Engineer: The most distinctive feature of this site is an aspartate on a strand, with two more aspartates close by in the sequence of the same domain. The target is a polymerase beta nucleotidyltransferase domain-containing protein from Burkholderiales, and the binder is an antibody Fv.
Target sequence: MSQPKDFGLSQRALDALRALFATCGPVRRAIVYGSRAKGNFREGSDIDIALDAPDLPFDALLRLSTQIDDLMLPWQVDLAVVSQIDNPDLLAHIDRVGKVLWKRPAAENSDHAR
Starting binder, heavy then light chain: VH: QVQLQESGAELVRPGASVKLSCKASGYTSTNYFINWVKQRPGQGLEWIGNIFPGNGATNYNQKFKDKATLTVDKSSNTAYIQLSSPTSEDSAVYYCTRKRIGRFYWGQGTTLTVSA VL: DIQLTQSPALMSASPGEKVTMTCSASSSVSTIYWYQQKPRSSPKPWIYLTSILASGVPARFSGSGSGTSYSLTISSMEAEDAATYYCQQNDDGRLTFGGGTKLELK

Folding the sequences together gives this model.
Amino acid sequence: MSQPKDFGLSQRALDALRALFATCGPVRRAIVYGSRAKGNFREGSDIDIALDAPDLPFDALLRLSTQIDDLMLPWQVDLAVVSQIDNPDLLAHIDRVGKVLWKRPAAENSDHAR
Amino acid sequence: QVQLQESGAELVRPGASVKLSCKASGYTSTNYFINWVKQRPGQGLEWIGNIFPGNGATNYNQKFKDKATLTVDKSSNTAYIQLSSPTSEDSAVYYCTRKRIGRFYWGQGTTLTVSA
Amino acid sequence: DIQLTQSPALMSASPGEKVTMTCSASSSVSTIYWYQQKPRSSPKPWIYLTSILASGVPARFSGSGSGTSYSLTISSMEAEDAATYYCQQNDDGRLTFGGGTKLELK
Repeated sequence: MSQPKDFGLSQRALDALRALFATCGPVRRAIVYGSRAKGNFREGSDIDIALDAPDLPFDALLRLSTQIDDLMLPWQVDLAVVSQIDNPDLLAHIDRVGKVLWKRPAAENSDHAR
Repeated sequence: QVQLQESGAELVRPGASVKLSCKASGYTSTNYFINWVKQRPGQGLEWIGNIFPGNGATNYNQKFKDKATLTVDKSSNTAYIQLSSPTSEDSAVYYCTRKRIGRFYWGQGTTLTVSA
Repeated sequence: DIQLTQSPALMSASPGEKVTMTCSASSSVSTIYWYQQKPRSSPKPWIYLTSILASGVPARFSGSGSGTSYSLTISSMEAEDAATYYCQQNDDGRLTFGGGTKLELK
């Protein structure tokens, strides 16, 4: 059966996070891992997010982090960039337990009739 | 990569307020808690509390609520712990630590000695 | 509040012996972190997210567990493994440490 789709977050918090990721062009997916993905979290648990964003500049990551801080969420949001993780066991862990919070829409369905 | 650099060892008299520092570098967003941990000689690790640099929010272990005050200077990415009215019970190594990408990074520790 | 109890508090092992130590949580946690500490040194991250070895940790170490019951295992004791080992959790936004297991070379 599916895991909790809200990860223990309010709909407003989910919408706000997704909106921020949508405005950050290099981000292809945001993947929750850790306790919030496993469903055994507590009030106050961190929100661990792995970003599929191989082209994300460091200054853009910092700006995104600042924008998340400005949401005034009651939990820490810890952003990792998957391409910057050098421990293969951690990458395997994220693949095994991770749940997609947001995914950039696939290539537009519009025709390229030119 | 996160690095945490703590201030140097301190020798203080009982009752003289003391303030220790922890400067973050590498990944320096304000979207993380800085934790403080105490270890007395030959003893285990005790969590004192943490602070969130983005908004200054703090959480304290009840044992330390009247002993420790946590602050942050976010422009310099430096967290501080101030110990009020130190006694010999406060002689310890004080560590700062933070979580980043599933693991904790630790400062080298600051030894505080409270002399008679 | 979550409390962590480590067992045993003190143990000895000869070179080559299998070592297992435990960390019990007072309520379910999602993960446990392990640290190795030698005298006059800061704690060193050893195992994180229950089972992932920190960089430079020898492959003879492993971590396992879930819920309230976690363990650290050394498949074959080496002299350099003599140290104190701490478990830690932060599921509730607070850091809780176990009391430690001191592992001595026999």
The aspartate I mean is target Asp78, and the other two are Asp46 and Asp48. How does the starting binder meet them?

Analyst: With basic side chains from its third heavy-chain loop. HC Arg100 forms a salt bridge with Asp78 and hydrogen bonds to the backbone of Leu79, while HC Lys99 pairs with Asp46 and Asp48. HC Ile101 lies against Ala80. The light chain covers target Arg42 and the helix around Leu90. Residues are numbered sequentially along each chain. All of this, contacts and binding outcomes alike, is computed from predicted structures; none of it is measured.

Engineer: Start with HC Phe33→Arg, in CDR-H1. Should I prioritize this mutant when choosing which binders to make?

Analyst: Yes, prioritize it; predicted binding rises, and the change joins the parent sequence. Phe33 offers only a backbone hydrogen bond to target Gln76. Arg33 keeps that bond and adds a salt bridge with Asp46. Nearby, HC Tyr32 now contacts Gln76 and Asp78. A positive charge facing an acidic patch is a plausible reason for the gain.

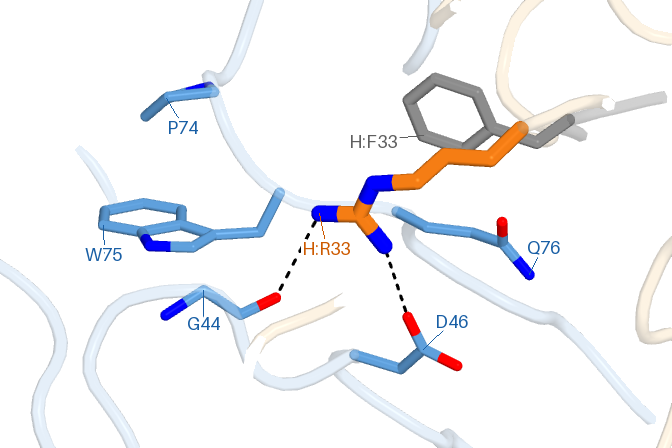
HC Phe33→Arg, old side chain in gray and new one in orange, with target residues Asp46, Trp75 and Gln76 among those in blue. Only one of the repeated predictions is pictured each time, with dashes for its possible hydrogen bonds; the text counts only contacts that most of the models share.

Engineer: Next, HC Ile101→His, in CDR-H3. Would one anticipate this mutant to bind the target less well than the parent sequence?

Analyst: Yes, weaker binding is predicted, so the parent sequence stays as it is. His101 keeps the backbone hydrogen bond to Asp78 and the packing on Ala80, and its side chain gains a bond to the backbone of Leu79. But the neighboring HC Arg100 loses both its salt bridge with Asp78 and its own bond to Leu79. The likely cost is that trade: a new polar contact in place of a charged pair.

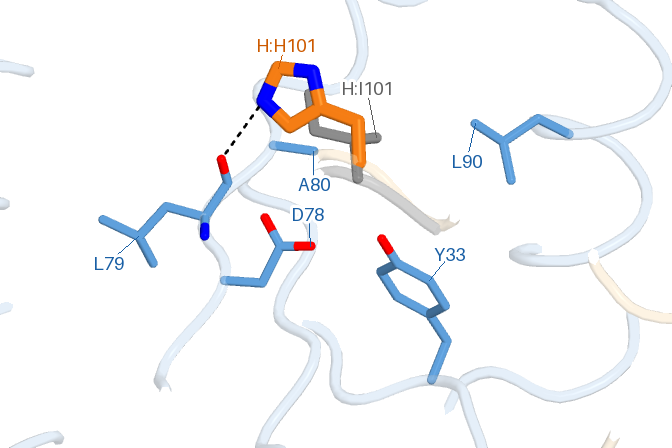
HC Ile101→His beside target residues Asp78, Leu79 and Ala80.

Engineer: HC Asn31→Met, back in CDR-H1. Does this mutant bind better or worse than the parent sequence?

Analyst: Neither; predicted binding is about the same, and the change is not carried forward. Asn31 contacts Asp69 and hydrogen bonds to the backbone of Val77. Met31 still packs on Asp69 but makes no hydrogen bonds, and two neighbors, HC Thr30 and HC Lys99, each lose a contact with an aspartate. LC Ser30 picks up packing on Asn40. The contact list looks poorer, yet the prediction hardly moves, so the contacts don't explain the result.

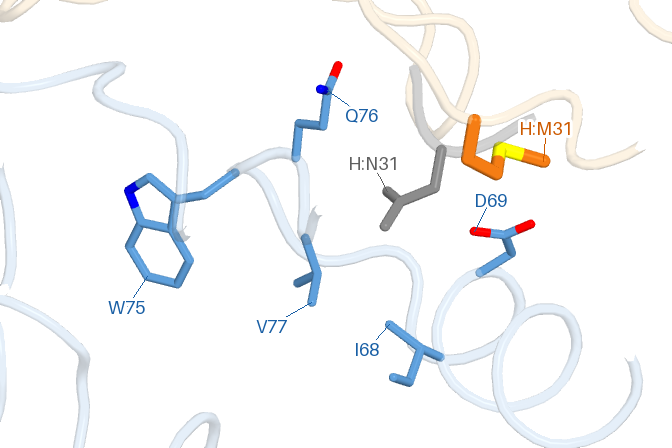
HC Asn31→Met beside target residues Asp69, Gln76 and Val77.

Engineer: Return to position 33, with HC Arg33→Leu. Does this change give better affinity than the parent sequence has?

Analyst: No, poorer affinity is predicted, and Arg33 stays. Leu33 retains the backbone bond to Gln76 and packs on that residue, but the salt bridge with Asp46 is gone. HC Tyr32 also loses its contacts with Asp78, while two light-chain serines gain contacts with Asn40. An uncharged, greasy side chain probably suits this polar, acidic surroundings poorly.

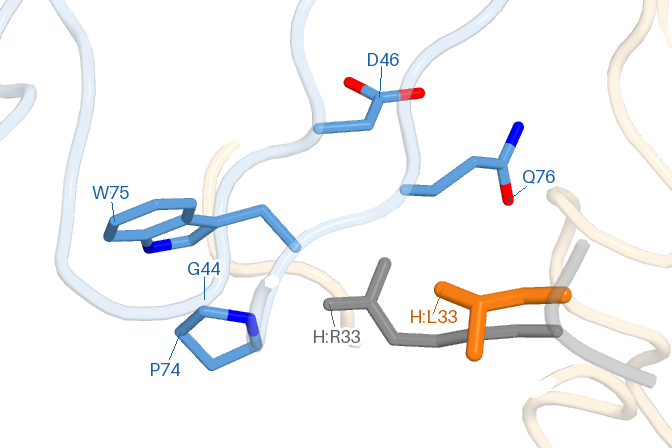
HC Arg33→Leu beside target residues Asp46, Trp75 and Gln76.

Engineer: HC Arg100→Asp, in CDR-H3. Does it weaken the interaction between binder and target?

Analyst: Yes, and by a large margin: the mutant is predicted to be far worse, so the parent sequence is unchanged. Arg100 pairs with Asp78 and bonds to the backbone of Leu79. With Asp100, the model can no longer place the binder on the target with any confidence, so there are no new contacts to read. Charge is the natural inference: an acid now faces an acid.

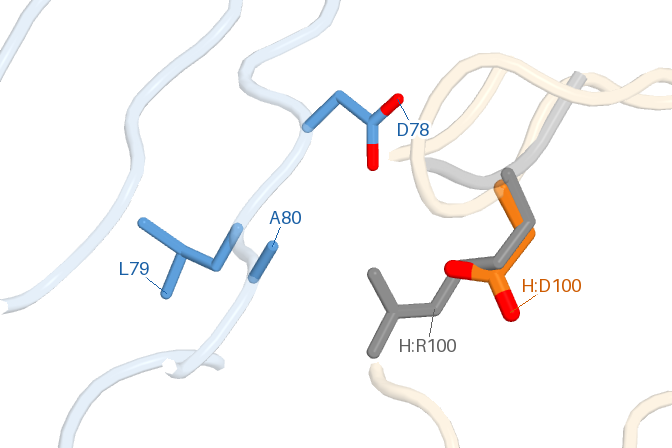
HC Arg100→Asp beside target residues Asp78, Leu79 and Ala80.

Engineer: On the light chain, LC Leu49→His in CDR-L2. If adopted, is it worth keeping for binding purposes?

Analyst: Not especially; predicted binding barely changes, and the parent sequence keeps Leu49. That leucine only grazes target Leu90 and His93. His49 is just as marginal, skimming Tyr33, Asp48 and Leu90. HC Asn31 gains a hydrogen bond to the backbone of Trp75, without visible benefit. A side chain at the rim, touching little before or after, probably has little to win or lose.

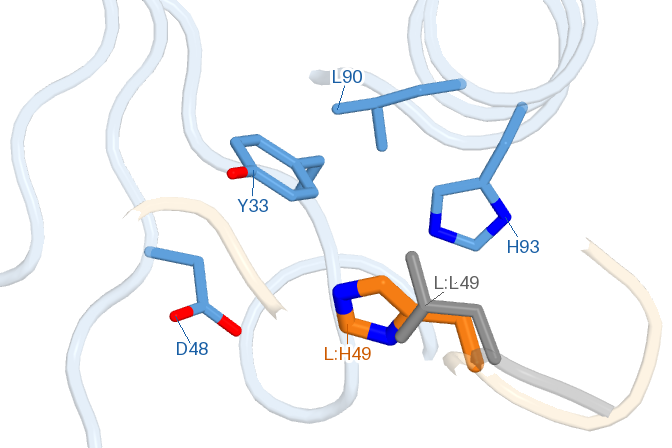
LC Leu49→His beside target residues Tyr33, Asp48, Leu90 and His93.

Engineer: LC Ser30→Gln, in CDR-L1. Should I prioritize this one?

Analyst: No, deprioritize it; predicted binding falls, and Ser30 remains. Ser30 packs on target Ser35, and its backbone hydrogen bonds to Lys38. Gln30 keeps both and also packs on Lys38 and Asn40. So the longer side chain touches more of the target and still scores as a weaker binder. The contacts don't say why; more contact is not automatically better.

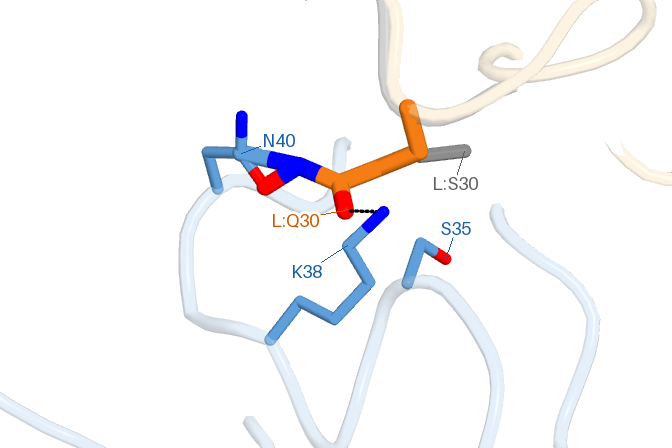
LC Ser30→Gln beside target residues Ser35, Lys38 and Asn40.

Engineer: Position 33 once more, with HC Arg33→Asn. Is this mutant expected to bind less well than the parent sequence?

Analyst: No, comparable binding is predicted, and Arg33 is retained. Asn33 gives up the salt bridge with Asp46 and keeps only the backbone bond to Gln76, while LC Ser30 gains packing on Asn40. That tempers the earlier reading. Arg and Asn come out level, whereas Phe and Leu both trail Arg, so polarity at this position may matter more than the salt bridge itself.

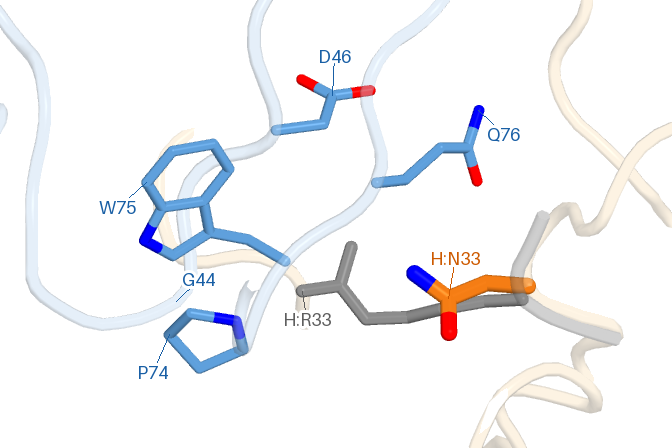
HC Arg33→Asn beside target residues Asp46, Trp75 and Gln76.

Engineer: HC Thr30→Gln, also in CDR-H1. Better or worse than the parent sequence?

Analyst: Worse, by prediction, so Thr30 stays. Thr30 holds target Asp69 twice, through its backbone and through its side chain. Gln30 keeps only the backbone bond. Although glutamine is also polar, its extra length seems not to fit the same role; the lost side-chain bond is a possible reason, not a proven one.

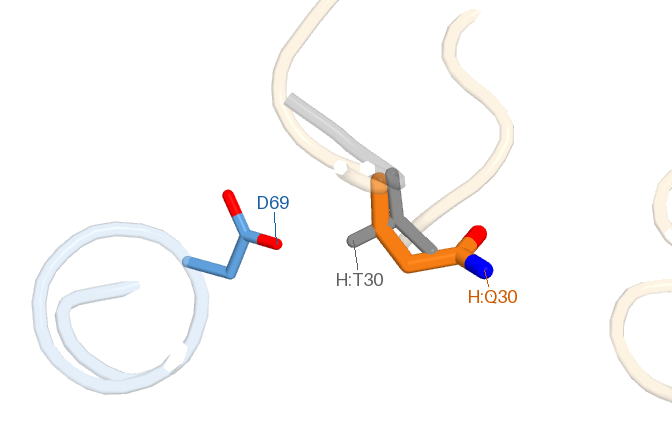
HC Thr30→Gln beside target residue Asp69.

Engineer: HC Ile101→Pro, at the CDR-H3 position seen earlier with histidine. Does it give better affinity?

Analyst: No, far poorer affinity is predicted, and Ile101 is kept. Its backbone hydrogen bond to Asp78 and its packing on Ala80 both vanish, because the model finds no placement it trusts for this mutant. Proline is rigid and lacks the backbone hydrogen that other residues can donate, so it is a likely disruptor in a loop this central.

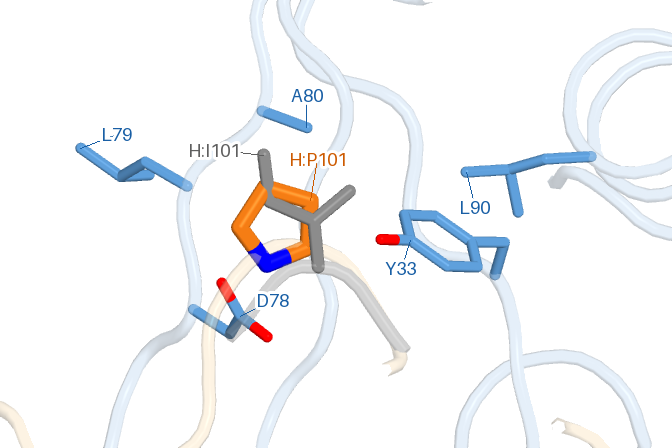
HC Ile101→Pro beside target residues Asp78, Leu79 and Ala80.

Engineer: LC Gly93→Ser, in CDR-L3. Does this change weaken the interaction?

Analyst: No, the interaction is predicted to tighten, and Ser93 enters the parent sequence alongside HC Arg33. Gly93 has no side chain to offer and only skims target Gly44. Ser93 hydrogen bonds to the backbone of Gly44 and to Asp46. HC Thr30 loses its side-chain bond to Asp69 in this model, but the balance is still favorable. A small polar group meeting a polar loop is the probable reason.

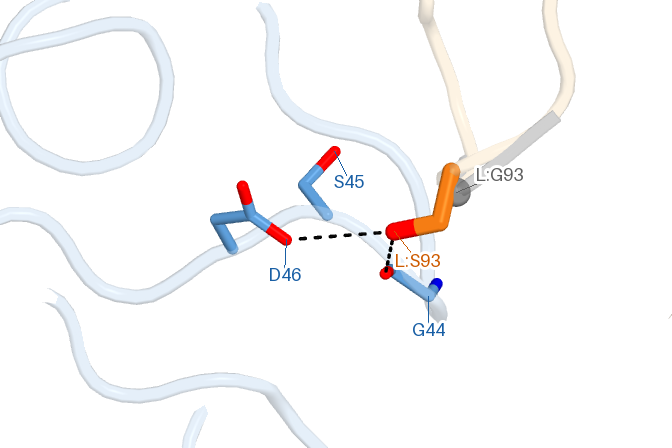
LC Gly93→Ser beside target residues Gly44, Ser45 and Asp46.

Engineer: LC Asp91→Trp, in the same loop. Is it worth keeping for binding purposes?

Analyst: No, predicted binding declines with it, and Asp91 stays. Asp91 forms a salt bridge with target Arg42. Trp91 swaps that for packing on Phe41 and Arg42 plus bonds to Asn40 and Ser45. Meanwhile, LC Ser28, LC Asp92 and LC Ser93 each lose a hydrogen bond, though HC Tyr27 and HC Thr30 gain contacts. Tryptophan's bulk, disturbing its neighbors, is one reasonable explanation.

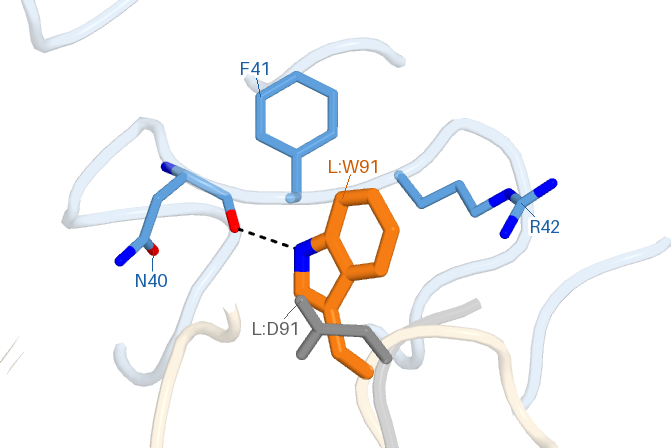
LC Asp91→Trp beside target residues Asn40, Phe41 and Arg42.

Engineer: HC Asn31→Lys, at the position where methionine was tried. Should I prioritize it?

Analyst: No particular reason to; predicted binding is unchanged, and Asn31 is kept. Both residues pack on target Asp69, and no salt bridge appears despite the lysine's charge. HC Ser29 and HC Tyr32 each lose a hydrogen bond to an aspartate. Asn, Met and Lys all come out level here, so this position appears tolerant.

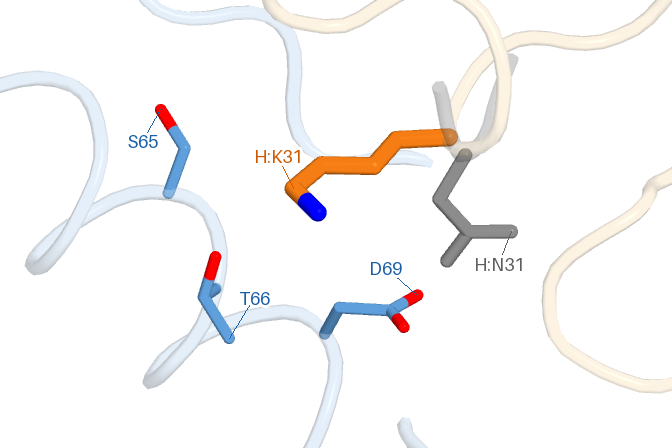
HC Asn31→Lys beside target residues Ser65, Thr66 and Asp69.

Engineer: HC Tyr32→Arg, next door. Is weaker binding than the parent sequence to be anticipated?

Analyst: Yes, weaker binding is predicted, and Tyr32 stays. Tyr32 packs on Gln76 and Asp78 and hydrogen bonds to Asp78. Arg32 keeps the packing and gains salt bridges with both Asp46 and Asp78. Against that, HC Ser29, LC Ser30 and LC Ser93 each lose a hydrogen bond. Those losses may outweigh the added charge, but the contacts don't settle it.

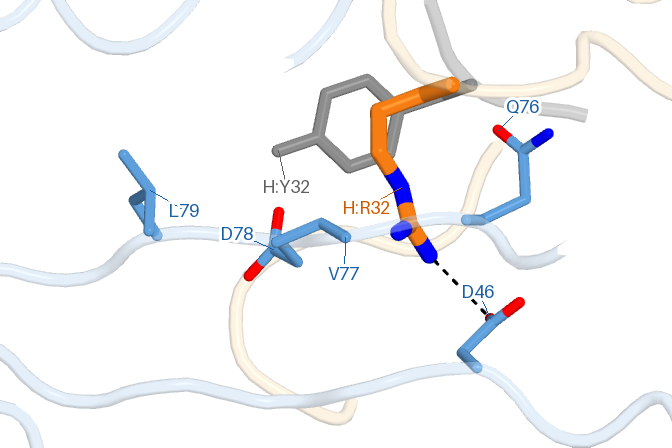
HC Tyr32→Arg beside target residues Asp46, Gln76 and Asp78.

Engineer: HC Gly102→Gln, in CDR-H3. Better or worse than the parent sequence?

Analyst: Better, by prediction, and Gln102 joins the parent sequence. Gly102 merely brushes target Tyr33 and Asp78. Gln102 packs on Tyr33 and hydrogen bonds to Asp48. HC Tyr27 and LC Leu49 also gain packing, on Leu62 and His93. The likely reason is that a polar side chain now reaches a spot where glycine has nothing to offer.

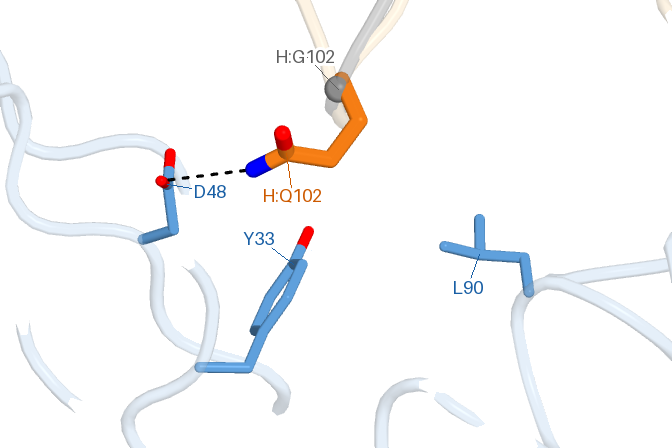
HC Gly102→Gln beside target residues Tyr33, Asp48 and Leu90.

Engineer: LC Asp91→Thr, back at the position tried with tryptophan. Does it give better affinity?

Analyst: No, about equal affinity is predicted, so Asp91 remains. Thr91 still packs on Arg42 but loses the salt bridge, and LC Ser30 loses its backbone bond to Lys38. Since binding holds up without the charge, the missing salt bridge alone is a poor explanation for tryptophan's decline. Size looks the likelier issue.

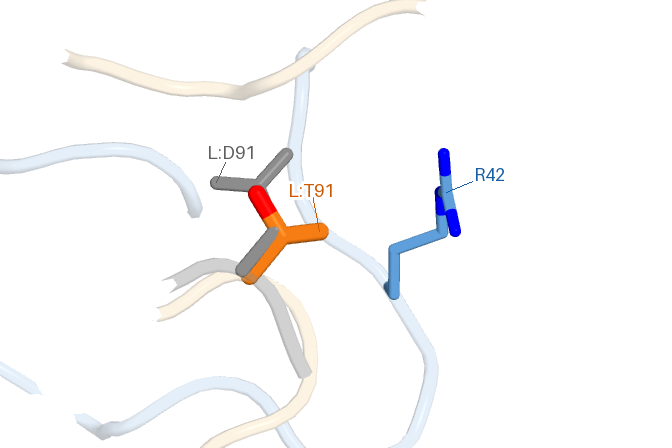
LC Asp91→Thr beside target residue Arg42.

Engineer: Which sequence stands as the overall best?

Analyst: The parent sequence as it now stands, carrying HC Phe33→Arg, LC Gly93→Ser and HC Gly102→Gln. It is predicted to bind far better than the starting binder.
Best binder, heavy then light chain: VH: QVQLQESGAELVRPGASVKLSCKASGYTSTNYRINWVKQRPGQGLEWIGNIFPGNGATNYNQKFKDKATLTVDKSSNTAYIQLSSPTSEDSAVYYCTRKRIQRFYWGQGTTLTVSA VL: DIQLTQSPALMSASPGEKVTMTCSASSSVSTIYWYQQKPRSSPKPWIYLTSILASGVPARFSGSGSGTSYSLTISSMEAEDAATYYCQQNDDSRLTFGGGTKLELK

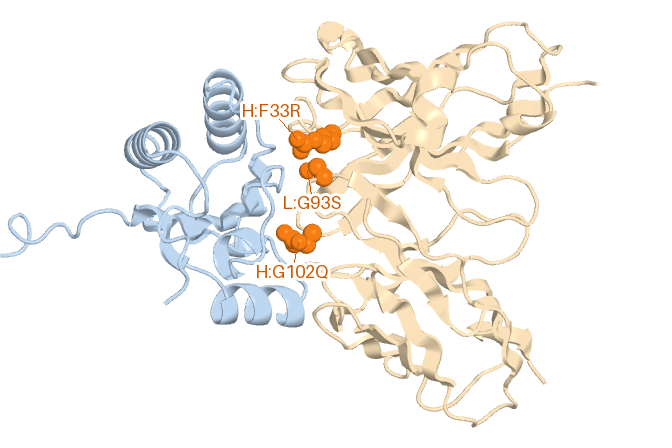
The whole complex, target in pale blue and binder in pale orange, with the side chains that differ from the start as orange spheres.

Engineer: So what does this target want from a binder?

Analyst: The predictions favor a basic, well-ordered CDR-H3 over the acidic patch. Keep HC Arg100 for Asp78, and avoid an acid there. Keep HC Ile101 against Ala80: histidine costs binding, and proline costs far more. HC Lys99 contacts Asp46 but is never varied, so its importance is only presumed.

At HC 33, favor a polar side chain, Arg or Asn, over Phe or Leu. Hold on to HC Tyr32 and HC Thr30, since the single replacement tried at each is predicted to weaken binding. HC 31 tolerates quite different residues, which makes it a poor place to look for gains.

Where glycine leaves a polar surface unanswered, a fitting polar side chain can help: serine at LC 93 for Gly44 and Asp46, glutamine at HC 102 for Tyr33 and Asp48. Keep LC Ser30 small, and avoid tryptophan at LC 91, where Asp and Thr fare equally well. Above all, don't simply count contacts or charges: LC Ser30→Gln and HC Tyr32→Arg both add contacts at their own positions, and both are predicted to bind less well.